# A nanobody against an IRL-clade short-chain alcohol dehydrogenase

The nanobody covered a stretch of β-strand and the neighbouring helices on its target, a short-chain alcohol dehydrogenase from the IRL clade. All structures here were computed, and every verdict on binding rests on those models, not on measurement.

Target sequence: MAEAPSANTTLRLAGKIAIVTGGASGIGEATAHVFANEGVRKVVIADIQDELGNQVAMSIGNERCAFIHCDVANEDEVQNLIQTTVNTYGQKLKGSSL

Starting nanobody: QVQLQESGGGLVQAGGSLRLSCAASGTIDIIHYAGWYRQAPGKERELVAGIYSSGSTKYADSVKGRFTISRDNAKNTVYLQMNSLKPEDTAVYYCAVRRLDRDGGQSSPLYWGQGTQVTVSS

The predicted pose of the binder on its target:
């Protein structure tokens, strides 16, 4: 990895879940809305701004969007974000169409 | 909504050990993060140790190798094993927890316990 991640980084999981870092404001917030409008199954916004992040998730709709607190400058928190997202939303795909 | 009950504090001689416990009750769902913080008189509250739902841990430099944070998910309890205690470890120790709503996926602010006194005599 050549440089530290930016505050507005997007990560997609299995093409059905999008994680948007810095999603509580600015470009990240706009990106979260775009993914929700394009029909991504679940958008996870990740930010340290708890109030703003929860407000964005609520405005998109809690069925489609979740807010998970994450300091993206911390590699352990990013690992925890990914694991939590997979464990919380990825398991709903387990035992479905297959 | 979440109540935190710390226990295990007290008076101990330098070089001794204590184990702090933090039992979480109420509407918990998932403990996304739990941490131990301490505040000595005249000082700001500082992080001692934290543990994430992934199992990853972090420690203040001053306690690395001496303190171990752990959790028991079945009991919603977080532990701090404190070995080789020094007088400078004397402080009020606070448990803090961030919950995640399983259904909505909404992270909470930190919930704080009332604190437990740890006094290390020389």
């Amino acid at each position: 990895m050549a440089e530290a991640p930016s505050a507005n980084t997007t990560l997609r999981l299995a093409g059905k879940i999008a994680i948007v870092t810095g999603g509580a404001s600015g470009i990240g917030e706009a990106t979260a809305h775009v993914f929700a409008n394009e029909g991504v199954r679940k958008v996870v916004i990740a930010d340290i701004q708890d109030e703003l992040g929860n407000q964005v998730a609520m405005s998109i709709g809690n069925e489609r969007c979740a807010f998970i607190h994450c300091d993206v400058a911390n590699e352990d928190e990013v690992q925890n974000l990914i694991q939590t997202t997979v464990n919380t939303y990825g398991q709903k795909l387990k035992g479905s169409s297959l | 909504q979440v109540q935190l009950q710390e226990s295990g504090g007290g008076l101990v001689q330098a070089g001794g050990s204590l184990r702090l416990s933090c039992a979480a009750s109420g509407t918990i769902d998932i403990i996304h993060y739990a941490g131990w913080y301490r505040q000595a008189p005249g000082k700001e509250r500082e992080l001692v140790a934290g543990i994430y739902s992934s199992g990853s841990t972090k420690y203040a430099d001053s306690v690395k190798g001496r303190f171990t944070i752990s959790r028991d998910n079945a009991k919603n309890t977080v532990y701090l094993q404190m070995n080789s205690l020094k007088p400078e470890d004397t402080a009020v120790y606070y448990c803090a927890v961030r919950r995640l709503d399983r259904d909505g996926g909404q992270s909470s602010p930190l919930y704080w316990g009332q604190g437990t006194q740890v006094t290390v005599s020389s």

Numbering runs sequentially along each chain, without an antibody scheme. The binder's CDR3 lay along the target's Phe67, Ile68 and His69, CDR2 faced the helix running from Asp76 past Thr84, and CDR1 bridged the two. Each mutant was built on the best design so far, the baseline, and compared with it.

## 1. G105T + Q106F

The binder's Gly105 made a backbone hydrogen bond with the target's Phe67, and Gln106 hydrogen-bonded to Asn62. With G105T + Q106F introduced, the prediction was looser binding. No reliable pose emerged, so stiffening the loop and losing the amide both remained possible causes.

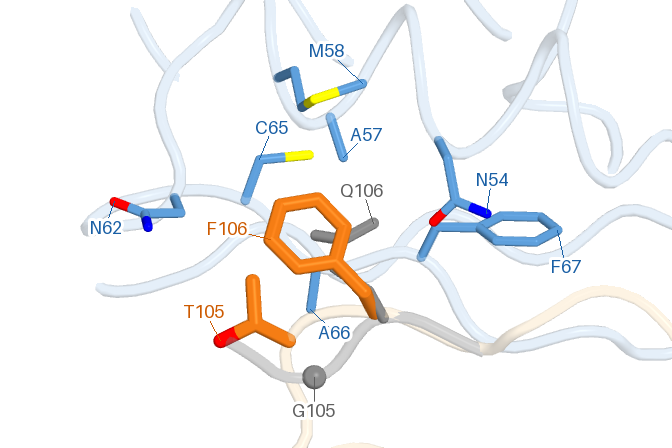
Q106F and G105T near the target's Asn62 and Phe67, with old side chains in gray, new ones in orange and target residues in blue. These views use one predicted model apiece and draw its polar contacts as dashes; the text follows the consensus of the predictions, so the two can differ.

## 2. Y52Q + R98V

The binder's Tyr52 rested against Asp76, Glu77 and Asn80 and hydrogen-bonded to Glu77. Its Arg98 formed a salt bridge with Asp50 and both bonded to and leaned on His69. Y52Q + R98V gave a much worse predicted binder. The model could not place it convincingly, perhaps because an aromatic face and a charge pair disappeared together.

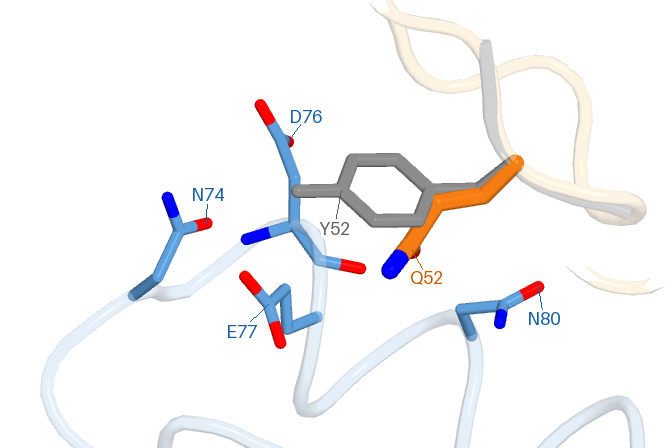
Y52Q, overlaid on the baseline pose, beside the target's Asp76, Glu77 and Asn80.

## 3. S54R + S107G

The binder's Ser54 sat against Asn80 and Gln83. Its Ser107 lay along Phe67 to His69, bonding to that strand through both backbone and hydroxyl. Introduced together, S54R + S107G were a large setback for predicted binding. The pose became uncertain; glycine lacks the hydroxyl and arginine may have crowded the helix.

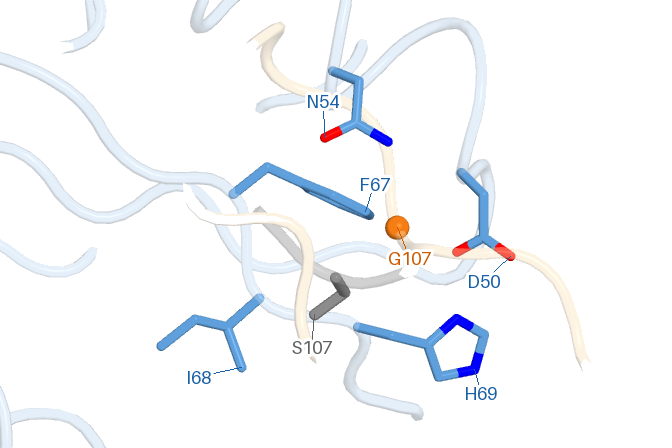
S107G, overlaid on the baseline pose, beside the target's Phe67, Ile68 and His69.

## 4. S53T + R98Q

The binder's Ser53 hydrogen-bonded to Asn80 and Thr84, while Arg98 engaged Asp50 and His69. The S53T + R98Q variant was predicted to bind far less strongly. It had no dependable pose. Glutamine cannot form a salt bridge, although the added methyl at 53 may also have mattered.

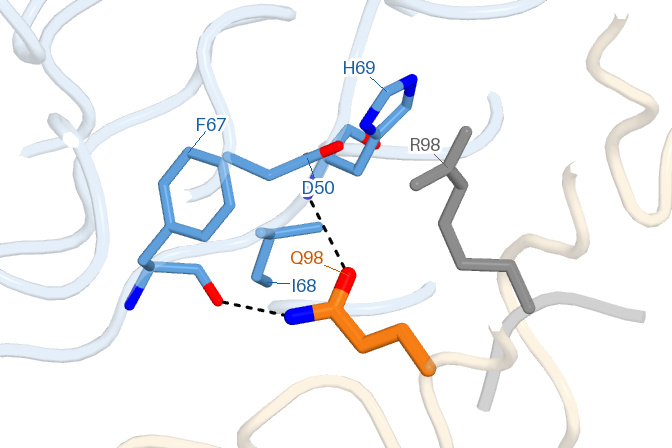
R98Q near the target's Asp50 and His69.

## 5. S53G + R98N

These edits again replaced the binder's serine facing Asn80 and Thr84 and its arginine facing Asp50. The computed outcome of S53G + R98N was a greatly destabilized complex. No clear binding mode remained, plausibly because glycine offered no hydroxyl and asparagine had neither arginine's reach nor its charge.

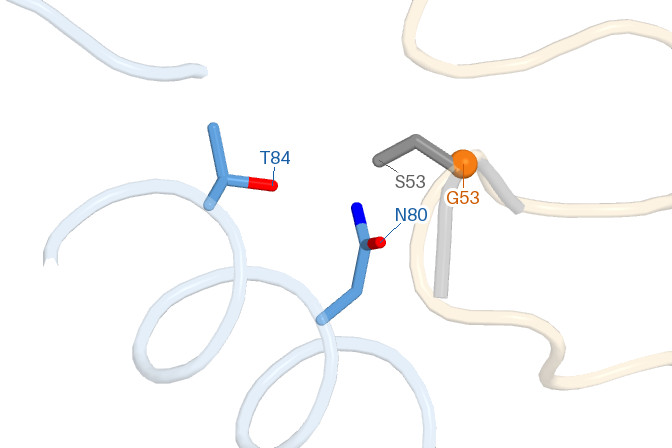
S53G, overlaid on the baseline pose, beside the target's Asn80 and Thr84.

## 6. S54A + S108P

The binder's Ser54 contacted Asn80 and Gln83, whereas Ser108 only grazed Asp50. On introducing S54A + S108P, we saw looser binding in the model. Its placement was unreliable. Proline may have distorted the backbone beside the strand-binding Ser107, but its effect could not be separated from alanine's.

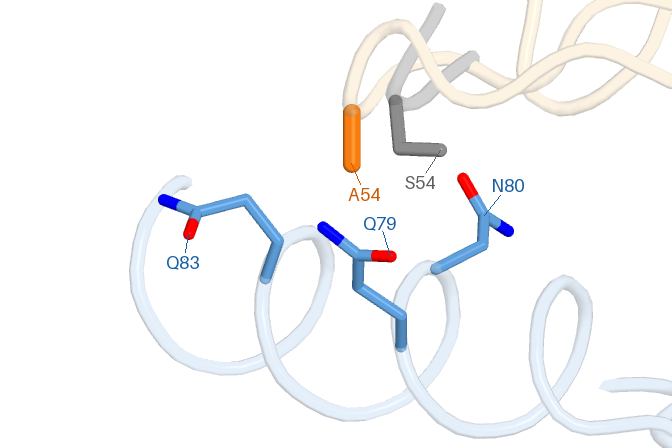
S54A near the target's Gln79, Asn80 and Gln83.

## 7. S54T + S107T

The binder's Ser54 lay on the helix at Asn80 and Gln83, and Ser107 on the strand at Phe67 to His69. S54T + S107T made a better predicted binder and became the baseline.

Thr54 kept the helix packing, and Thr107 kept the strand hydrogen bonds and contact with Ile68. The binder's Leu100 now met Thr84, although Ser53, Thr54 and Thr107 each gave up some hydrogen bonding elsewhere. Threonine retains a hydroxyl while restricting the backbone, which may have steadied either loop.

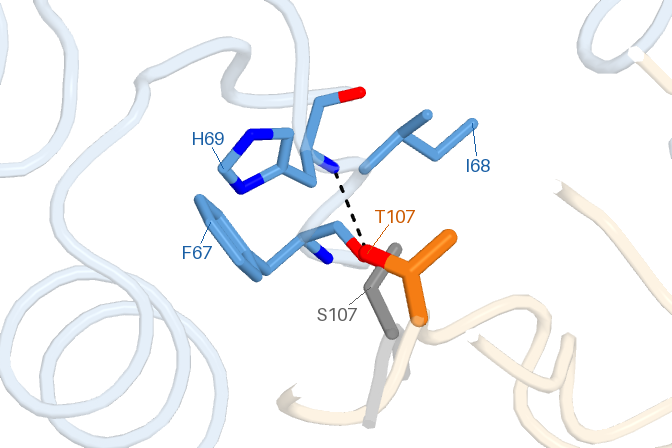
S107T against the target's Phe67, Ile68 and His69.

## 8. R98N + G105W

The binder's Arg98 still paired with Asp50, while Gly105 now only skimmed the strand, Thr88 and Tyr89. Introduced into this baseline, R98N + G105W was a major setback for modelled binding. No trustworthy pose was found. The lost charge was again a suspect, as was the bulk of tryptophan.

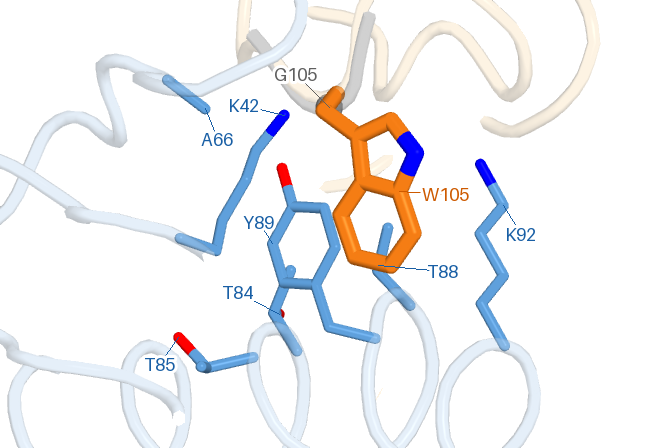
G105W, overlaid on the baseline pose, near the target's Lys42, Ala66, Thr88 and Tyr89.

## 9. Q106F + T107V

The binder's Gln106 touched Ala66 and hydrogen-bonded to Asn62 and the Phe67 backbone. Its Thr107 bonded to the backbone of Phe67 and His69. The Q106F + T107V variant was expected to bind much less strongly. Its pose was unresolved, possibly because neither new side chain could hydrogen-bond to the strand.

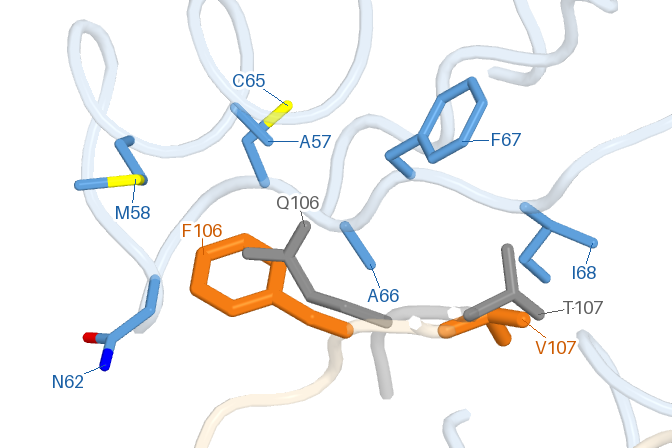
Q106F and T107V near the target's Asn62, Ala66, Phe67 and Ile68.

## 10. S56H + T107N

The binder's Ser56 rested on Asp76, and Thr107 held the strand beside Ile68. In the prediction, S56H + T107N severely destabilized the complex. The nanobody found no definite position. Asparagine is polar but may present its bonding atoms at the wrong distance, and histidine could have crowded Asp76.

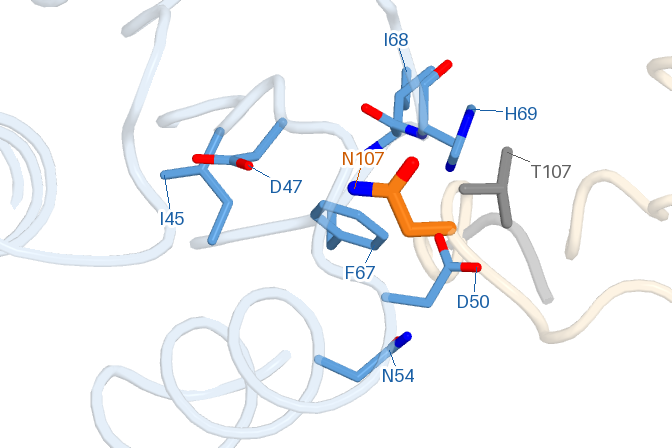
T107N, overlaid on the baseline pose, near the target's Asp50, Asn54, Phe67 and His69.

## 11. S53H

The binder's Ser53 hydrogen-bonded to the target's Asn80. When S53H was introduced, predicted binding loosened. His53 bonded to Thr84 instead, the binder's His32 lost its backbone bond to Asn80, and Tyr52 no longer lay on Asp76. Gln106 also traded Ala66 for Asn54 and Phe67 contacts. The larger ring probably unsettled the fit along the helix.

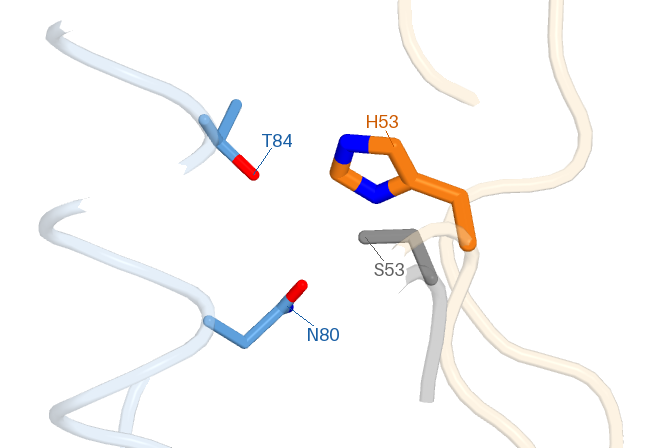
S53H beside the target's Asn80 and Thr84.

## 12. S56K + R98M

The binder's Ser56 touched Asp76, and Arg98 spanned Asp50 and His69. S56K + R98M yielded a far worse binder by prediction. There was no credible pose to inspect. Methionine has length but no charge, and a lysine offered to Asp76 apparently did not compensate, or did harm itself.

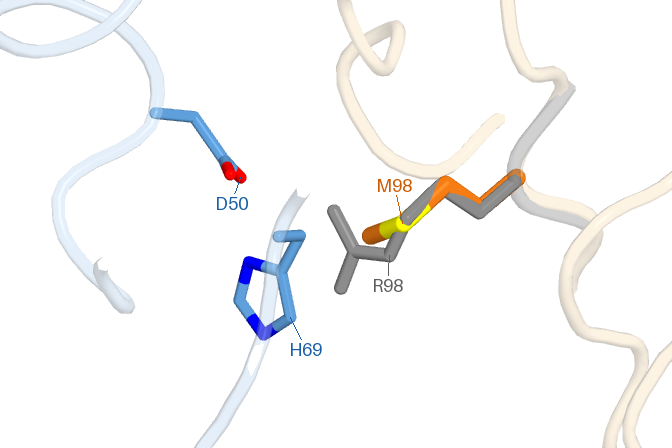
R98M, overlaid on the baseline pose, beside the target's Asp50 and His69.

## 13. T107V

The binder's Thr107 packed against Ile68 and directed its hydroxyl toward the backbone of Phe67 and His69. Introduced alone, T107V was a large setback for computed binding. No stable placement was predicted. Valine has nearly threonine's shape, so this strongly implicated the hydroxyl, and this edit could by itself account for mutant 9.

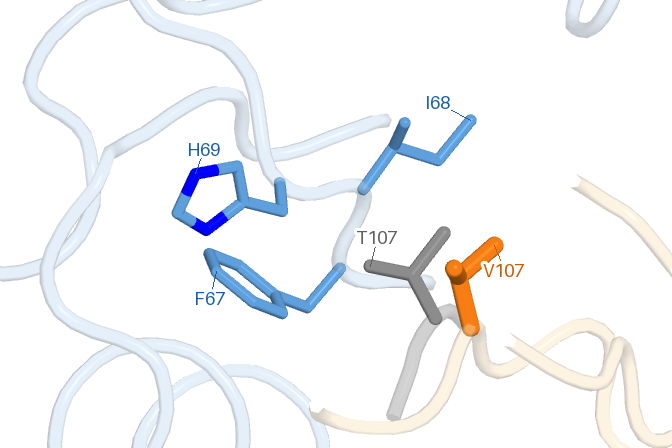
T107V beside the target's Phe67, Ile68 and His69.

## 14. T57G + G104N

The binder's Thr57 brushed Asp76, and Gly104 came just within reach of Lys42, Ala66 and Tyr89. The T57G + G104N variant probably bound about as strongly, by the model's estimate. Asn104 gained a backbone hydrogen bond to Tyr89, and Gln106 one to Asn54, while Gly57 stayed peripheral. Such exposed bonds may repay little more than the water they displace. The baseline stood.

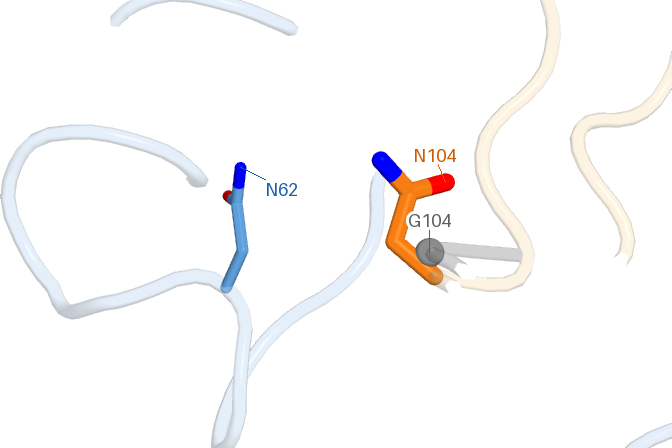
G104N near the target's Asn62.

## 15. T54V + G105N

The binder's Thr54 lay against Asn80 and Gln83, and Gly105 hovered near the strand. T54V + G105N left the modelled complex about as stable as before and was not kept.

Val54 preserved the packing, suggesting that this position could do without a hydroxyl. Asn105 touched Asn62 and bonded to Lys42 and the Phe67 backbone. Those gains were perhaps offset by losses, including the binder's His32 backbone bond to Asn80 and Leu100's contact with Thr84.

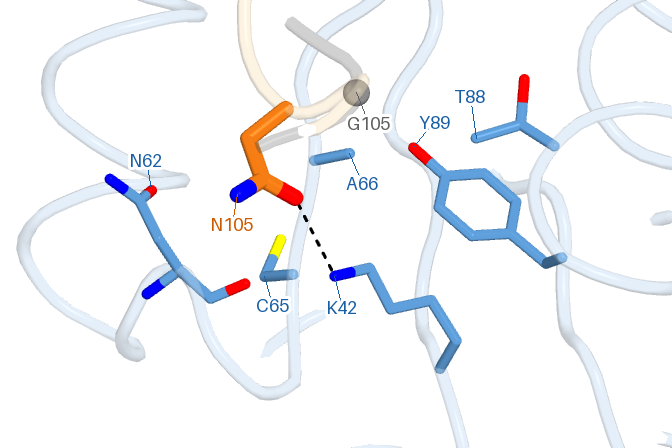
G105N among the target's Lys42, Asn62, Ala66 and Tyr89.

## 16. T57N

The binder's Thr57 had only glancing contact with Asp76. With T57N introduced, predicted binding held steady, as did the baseline. Asn57 was equally remote, consistent with a position at the fringe of the interface.

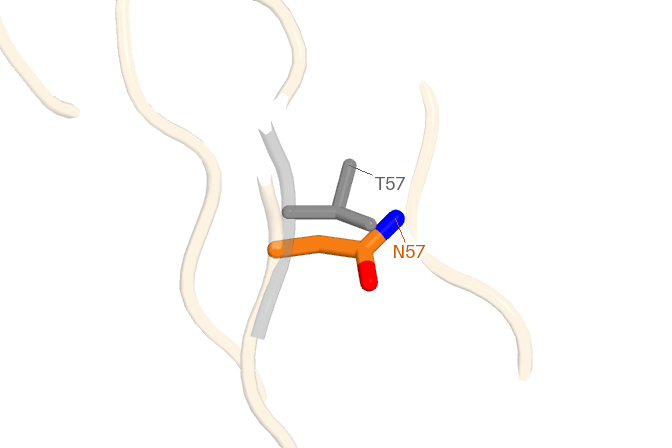
T57N, with no target residue close enough to be drawn.

## 17. Q106S

The binder's Gln106 reached Asn62, Ala66 and the Phe67 backbone. Q106S produced a better predicted binder and became the baseline. Ser106 relinquished Asn62 and Ala66 but kept the bond to Phe67 and packed against it, while Thr107 recovered a backbone bond to Asn54. A short polar side chain probably let the loop settle more snugly on the strand.

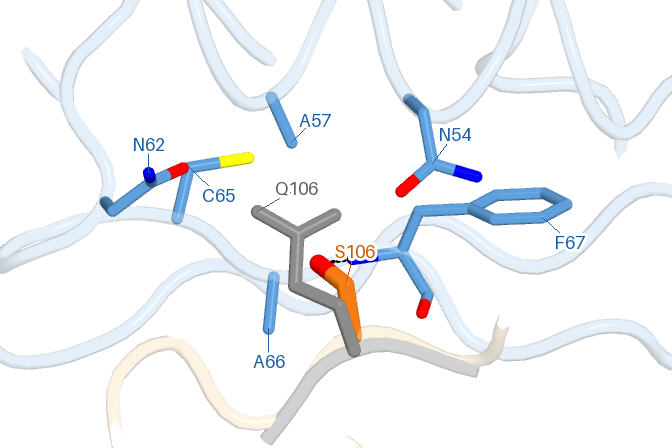
Q106S near the target's Asn54, Asn62 and Phe67.

## 18. H32Y + G104T

The binder's His32 hydrogen-bonded to Asn80 and touched Thr84, while Gly104 made only marginal contacts around Asn62 and Tyr89. Introduced together, H32Y + G104T improved predicted binding and were kept.

Tyr32 packed against Ile68, Asn80 and Thr84, retained its backbone bond to Asn80, and reached the Leu81 backbone with its hydroxyl. Thr104 rested on Asn62, while the binder's Gly105 lost a backbone bond to Tyr89. Tyrosine plausibly filled the space between strand and helix better, though neither edit was tested alone.

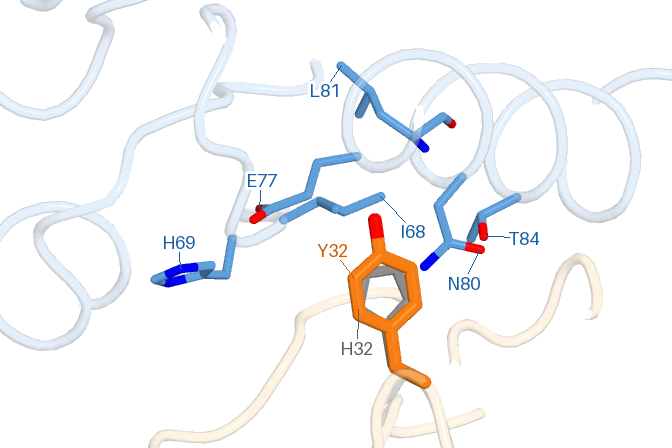
H32Y among the target's Ile68, Asn80, Leu81 and Thr84.

## What this target wants from a binder

The best design carried H32Y + S54T + G104T + Q106S + S107T. Its interface was confidently modelled, and its predicted binding far exceeded that of the start.

Final nanobody: QVQLQESGGGLVQAGGSLRLSCAASGTIDIIYYAGWYRQAPGKERELVAGIYSTGSTKYADSVKGRFTISRDNAKNTVYLQMNSLKPEDTAVYYCAVRRLDRDTGSTSPLYWGQGTQVTVSS

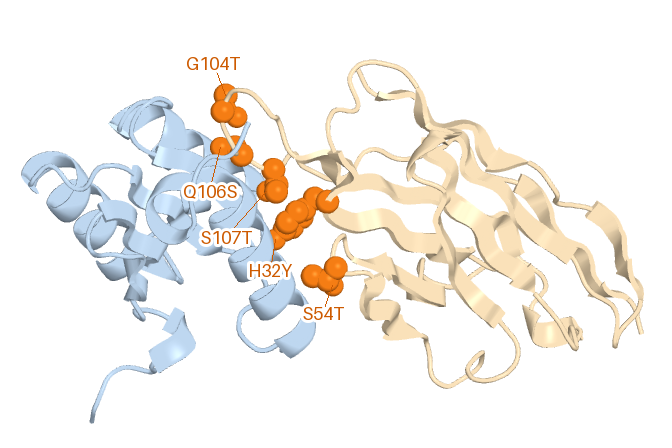
The final complex, with the target in pale blue, the binder in pale orange and side chains differing from the start as orange spheres.

Along the target's strand, the predictions favored small hydroxyl side chains: serine at binder position 106 and threonine at 107, bonding to the backbone of Phe67 and His69. They also favored keeping Arg98 opposite Asp50 and His69. Every mutant lacking it fared far worse, though each carried a second edit.

Along the helix, the preferred binder had Tyr32 reaching between Ile68 and Thr84, Tyr52 beside Glu77, a small Ser53 at Asn80, and a compact branched residue at 54. Position 57 was permissive, and asparagine was tolerated at 104 or 105 in paired edits.

The clearest things to avoid, by these predictions, were losing the hydroxyl at 107 and enlarging 53 to histidine. Bulky aromatics at 105 or 106, proline at 108 and larger residues at 56 appeared only in losing pairs, so they remained suspect but unproven.